Engineer: The target is a putative HTH-type transcriptional regulator from the PVC group: MPSVPGPVIAQNNRPVLSLKAWQHAAECLRVLAHPVRLQIVQLLLTERCTVGEIAERCGISPSQTSEHLKLLQRCGFLGCDKEARFAYYRVIEPELANIMCCIENKFQASAS

The starting minibinder is: PSPEEESDNLVNAGYLELVMYLASPGKSPRDLIEFIKGLIRRLEAAPFKSEKHRDFIEWLKRSVEQLERELQ

Modelled complex:
């Protein structure tokens, strides 16, 4: 039977991605690389919101909001909790806050 | 900045380049391979390489090998 490596693998042994995984990562990065979707993520990192609240805060229609939310949800960035007759969206991908922080730091126009 | 900090900054910039490349539409798997090869060449040109820098190069090289096998 083949030997099993130890339980901790050094960083230089980390697995590489399959072509399918690279393609899926690219698709999800393209979903995130949209001004409105970045705005939605930024909002939802601080609080959970309904479709109507997101639409109002982002200045787009509820139907456009729903389309954006479905794309973000498909990639596993957002989850949805149903309470009474409302659906509340929130960020569920823990690394998304780090990505948004990197974007904010890179593209901050003024520091005062 | 120290040589180690400068080297680590090149690694961070390399990750950002890769992310921005992947986010661009209209790329083929062959385009990805060529992009990664170009990134490897630029990273290898640095005179000093931290451990993080060397590890990133190795990971990129293994990634190219895997992708080339899948495209045969």
């Amino acid at each position: 039977m083949p030997s099993v490596p130890g339980p901790v693998i050094a960083q230089n042994n980390r697995p590489v991605l399959s072509l399918k995984a690279w393609q899926h990562a690219a698709e999800c990065l393209r979903v995130l690389a949209h001004p409105v979707r970045l705005q939605i993520v930024q909002l939802l990192l601080t609080e959970r919101c309904t479709v109507g609240e997101i639409a109002e805060r982002c200045g787009i229609s509820p139907s456009q909001t729903s389309e954006h939310l479905k794309l973000l949800q498909r990639c596993g960035f957002l989850g949805c909790d149903k309470e009474a007759r409302f659906a509340y969206y929130r960020v569920i991908e823990p690394e998304l806050a780090n990505i948004m922080c990197c974007i904010e730091n890179k593209f901050q126009a003024s520091a005062s | 900045p120290s040589p180690e900090e400068e080297s680590d900054n090149l690694v961070n910039a390399g990750y950002l380049e890769l992310v921005m490349y992947l986010a661009s539409p209209g790329k083929s798997p062959r385009d990805l391979i060529e992009f990664i090869k170009g990134l490897i060449r630029r990273l290898e040109a640095a005179p000093f390489k931290s451990e993080k820098h060397r590890d990133f190069i190795e990971w990129l090289k293994r990634s190219v090998e895997q992708l080339e096998r899948e495209l045969q």

Analyst: All structures and effects of edits here are computed predictions, not measurements.

Engineer: Binder L22, in helix 1, packs against target W22, A26 and L29 and makes a backbone hydrogen bond to R30. Would predicted binding be better or worse after L22T?

Analyst: Worse, apparently, and the candidate cannot be placed confidently on the target. Threonine, shorter and more polar, probably covers this hydrophobic patch less well.

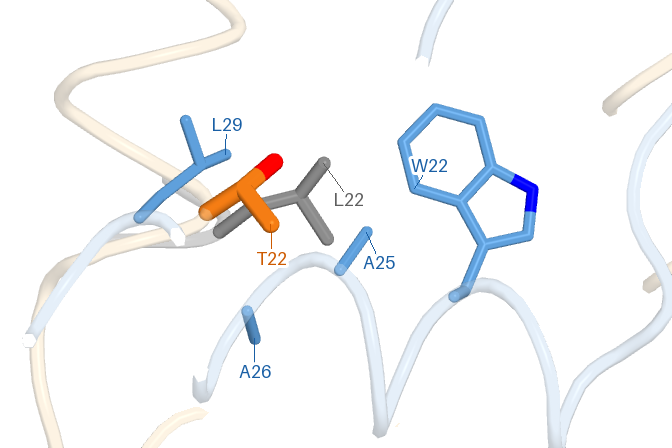
Binder edit L22T, with the old side chain gray, the new one orange, and target W22, A25, A26 and L29 blue. These views use one predicted model apiece and draw its polar contacts as dashes; the text goes by what most predictions agree on, which may be fewer bonds.

Engineer: Binder E70, in helix 3, touches target S18 and L19 and hydrogen-bonds to the L19 backbone. Gain, loss or no change from E70Y?

Analyst: A large predicted loss, with no reliable pose. A bulky ring may be a poor substitute for a carboxylate beside that backbone.

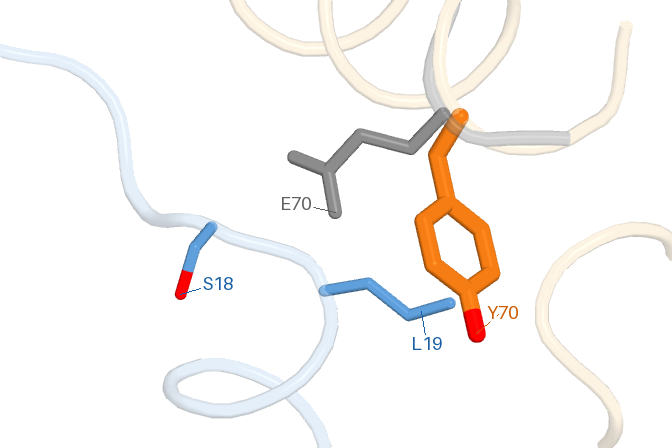
E70Y laid onto the baseline pose, beside target S18 and L19.

Engineer: Binder L32, in helix 2, rests on target W22, while binder S63 grazes target V16 and W22. Do L32Y and S63D together make a weaker binder?

Analyst: Yes, far weaker in the prediction, and its placement is uncertain. Crowding or a buried charge near target W22 could be responsible, but the edits cannot be separated.

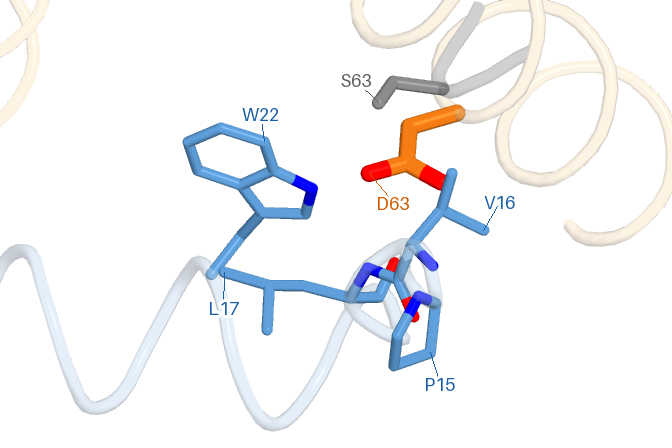
S63D laid onto the baseline pose, with target P15, V16, L17 and W22.

Engineer: Binder A23 touches target L29. Binder R62 lies against target V16 and hydrogen-bonds to the R14 backbone. Does A23L with R62K strengthen binding?

Analyst: No, predicted binding gets much weaker, and no dependable pose emerges. Leucine may be too large, or lysine may miss the hydrogen bond.

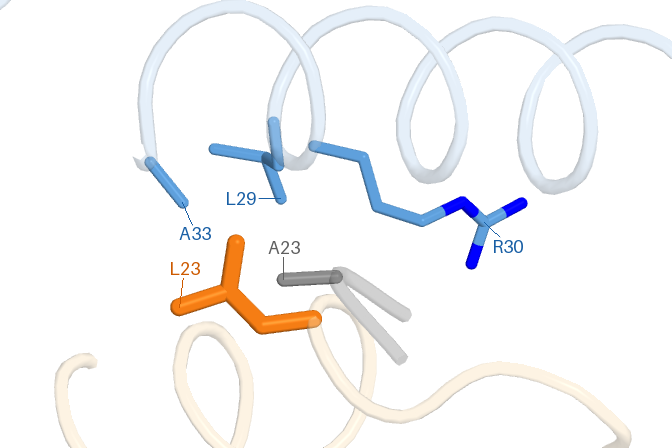
A23L beside target L29, R30 and A33.

Engineer: Binder D55, in helix 3, sits against target N12. Does D55N hurt binding?

Analyst: No, it is predicted to help greatly, and this candidate becomes the baseline. N55 still touches target N12. Elsewhere, binder Y15 gains contacts with target P7 and I9, and binder L16 with target C102. Removing the charge while keeping the shape may let the target's loop settle closer.

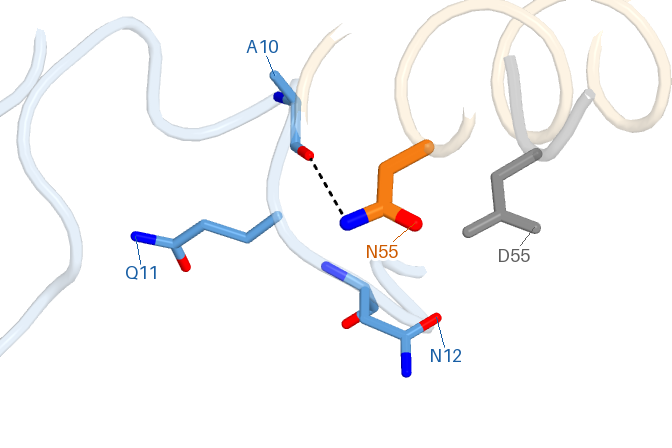
D55N beside target A10, Q11 and N12.

Engineer: In helix 1, binder N12 touches target C102, and binder L16 touches target C102, I103 and K106. Does N12T with L16K raise, lower or preserve binding?

Analyst: It sharply lowers predicted binding. Neither new residue holds a steady contact. Binder Y15 loses its hydrogen bond to target E95 and its packing against I99, and binder I36 loses target W22. Lysine plausibly suits a hydrophobic patch beside target K106 poorly, though N12T may contribute.

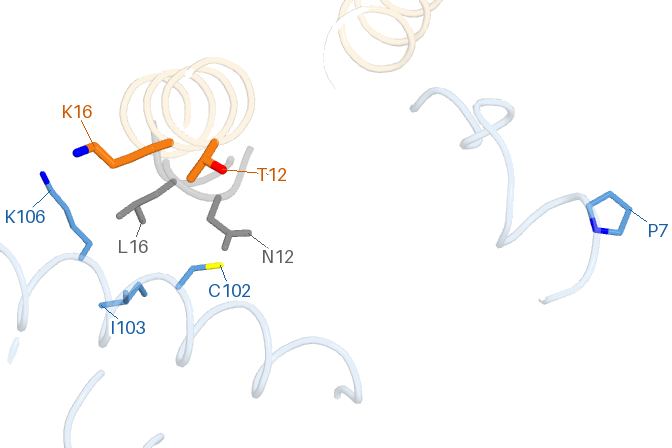
L16K and N12T with target P7, C102, I103 and K106.

Engineer: Binder V19 contacts target L29, and binder I36 contacts target W22. Would binding be better or worse after V19L and I36L?

Analyst: Neither, it is expected to be similar, so the baseline stays. Binder L19 reaches target I99 as well as L29, and binder L36 keeps target W22. These conservative hydrophobic swaps seem tolerated together.

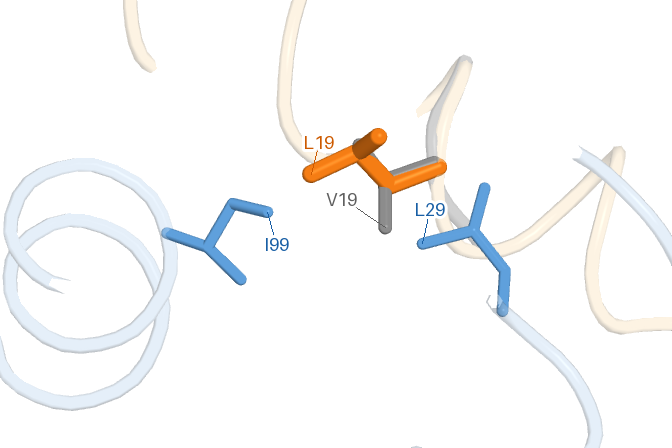
V19L beside target L29 and I99.

Engineer: Binder E6 has no stable target contact, while binder N55 touches target N12. Gain, loss or no change from E6R with N55R?

Analyst: A large computed loss, without a trustworthy pose. A long, charged arginine at 55 may disturb the target's loop, though an effect of E6R cannot be excluded.

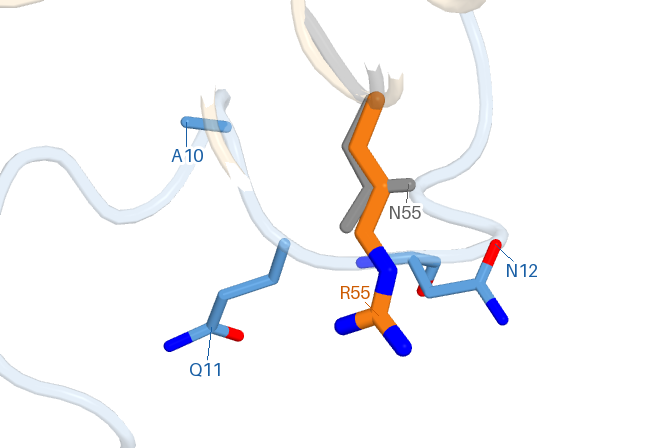
N55R laid onto the baseline pose, near target A10, Q11 and N12.

Engineer: Binder E70 still touches target S18 and L19 and bonds to the L19 backbone. Does E70D make the binder weaker?

Analyst: Yes, the prediction is far weaker, with the pose unresolved. In this baseline, the shorter side chain may struggle to reach that backbone without straining other contacts.

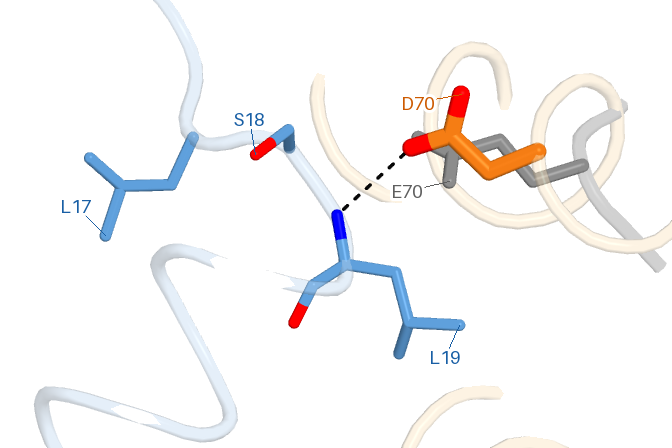
E70D beside target L17, S18 and L19.

Engineer: Binder L16 lies on target C102, I103 and K106, and binder A23 on target L29. Does L16R with A23S strengthen binding?

Analyst: No, modelled binding gets much weaker, and no placement is convincing. Both edits put polar groups against hydrophobic surface. A positive charge at 16 is again suspect, but again not isolated.

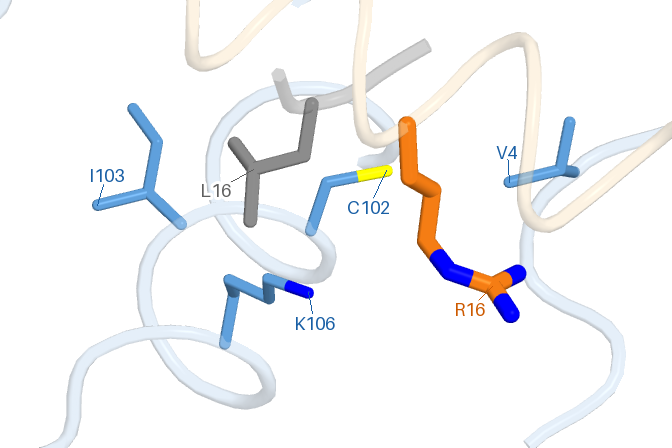
L16R with target V4, C102, I103 and K106.

Engineer: Does A23I alone, at that same contact with target L29, hurt binding?

Analyst: Yes, it badly hurts predicted binding. Isoleucine touches target L29, R30 and A33, but the pose shifts, and binder Y15 loses target P7, I9 and its hydrogen bond to E95. The extra bulk seems to buy local contacts at the expense of the wider fit.

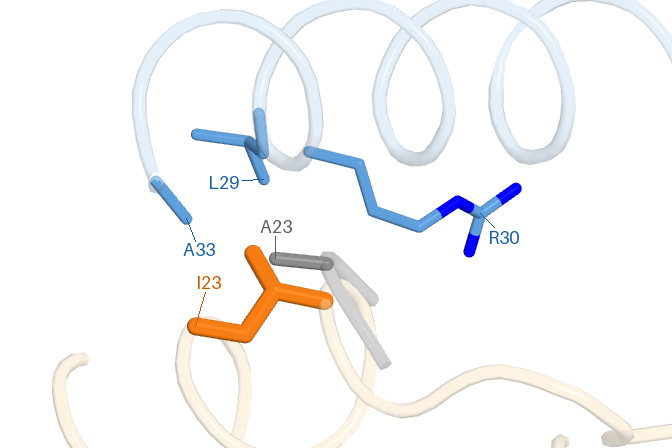
A23I beside target L29, R30 and A33.

Engineer: Binder E17 has no lasting target contact, and binder F56, in helix 3, packs against target I9 and A10. Does E17D with F56W raise, lower or preserve binding?

Analyst: It raises predicted binding, and both edits join the baseline. D17 brushes target K106, and W56 rests on target I9. Binder W59 gains target A10, V16 and L17, while it and binder Y15 lose I9. The larger ring may rearrange packing along the loop, though neither edit can take sole credit.

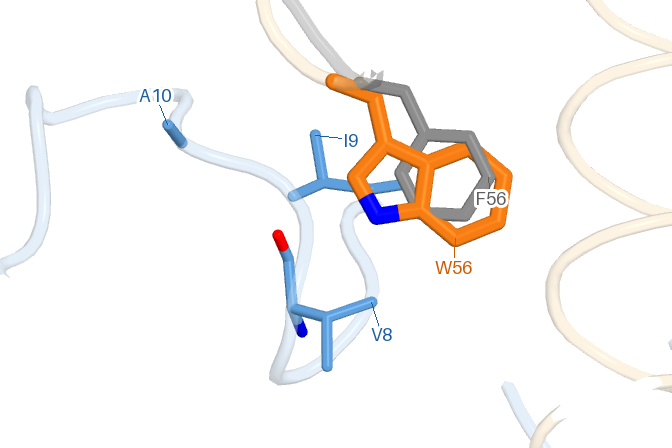
F56W beside target V8, I9 and A10.

Engineer: Binder P25, in a loop, only grazes target R30. Would binding be better or worse after P25E?

Analyst: Neither, the prediction is similar, and the edit is not kept. E25 also just grazes R30. Binder S24 gains a backbone hydrogen bond to R30, while binder W59 loses target A10. An opposite charge nearby apparently adds little.

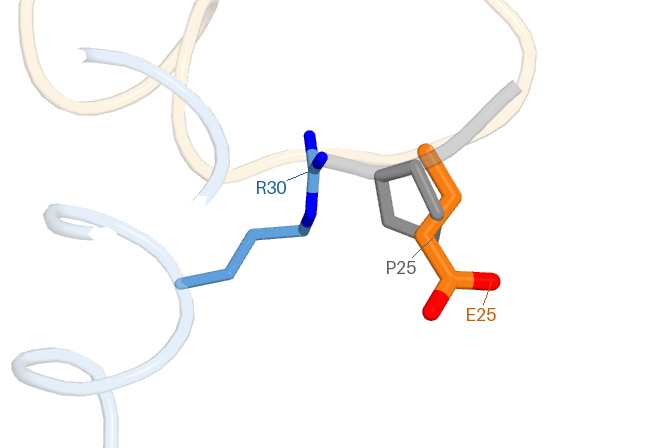
P25E beside target R30.

Engineer: Binder S24, in the same loop, also skims target R30. Gain, loss or no change from S24E?

Analyst: Essentially no predicted change, so the baseline stands. E24 remains marginal, although binder P25 now packs against target R30. The glutamate probably stays mostly in solvent.

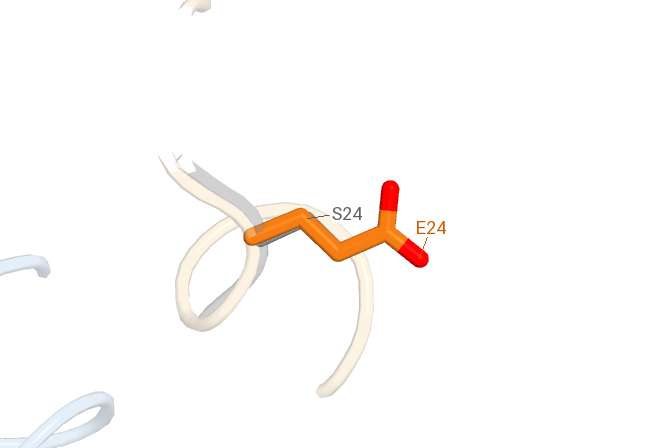
S24E, with no target residue close enough to be drawn.

Engineer: Binder R62 bonds to the target R14 backbone and touches V16, while binder E70 holds target S18 and L19. Does R62A with E70D make a weaker binder?

Analyst: No, computed binding is about unchanged, and the baseline stays. A62 loses the hydrogen bond and scarcely reaches target V16. D70 loses S18 but keeps both the packing and the backbone bond to target L19. The contacts do not explain why E70D was so costly earlier. Perhaps the newer baseline, or R62A, accommodates the shorter reach.

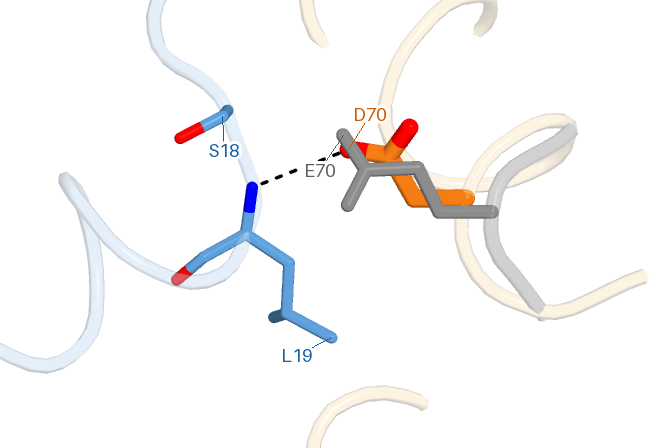
E70D beside target S18 and L19.

Engineer: Binder I36 rests on target W22, and binder K52, in helix 3, lightly touches target S3, V4 and I9. Does I36L with K52M strengthen binding?

Analyst: No, predicted binding gets weaker. L36 keeps target W22, M52 packs against target G6, and binder W59 trades target A10 for I9. Since I36L was tolerated in another pairing, K52M disturbing the loop is the likelier cause, though unproven.

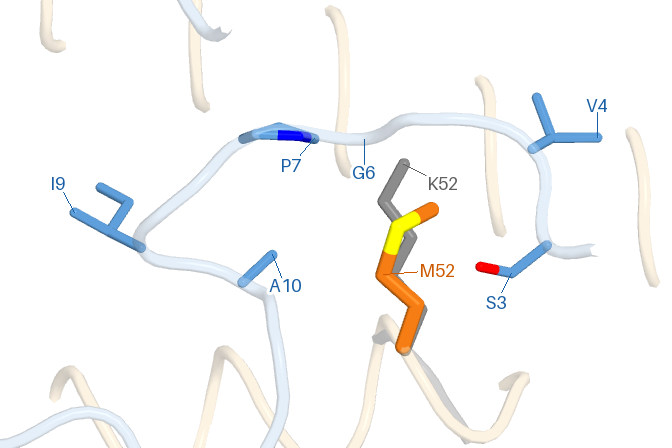
K52M with target S3, V4, G6, P7, I9 and A10.

Engineer: Which design comes out best overall?

Analyst: The one carrying E17D, D55N and F56W, predicted to bind far better than the start, with a confidently modelled interface: PSPEEESDNLVNAGYLDLVMYLASPGKSPRDLIEFIKGLIRRLEAAPFKSEKHRNWIEWLKRSVEQLERELQ

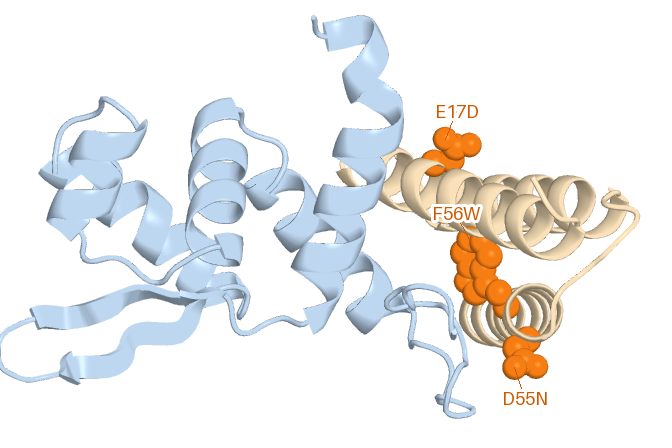
The final complex, with the target pale blue, the binder pale orange, and the side chains changed by E17D, D55N and F56W as orange spheres.

Engineer: What does this target want from a binder?

Analyst: The predictions favor hydrophobic cover for its helices. Binder L18, L22, L32, I36, W59 and L67 surround target W22, and binder P29 and L67 meet target L19. Binder V19, L22 and a small A23 cover target L29, while binder L16 lies across target C102, I103 and K106.

Along the target's long loop, they favor aromatic binder residues Y15, W56 and W59, a neutral asparagine at 55, and a carboxylate at 70 for the target L19 backbone, with glutamate the safer choice.

They disfavor threonine at binder position 22, bulk at 23 and tyrosine at 70. Paired edits also caution against positive charge at 16 or 55, L32Y with S63D, and K52M. Adding an acid at 24 or 25, near target R30, brings no predicted benefit.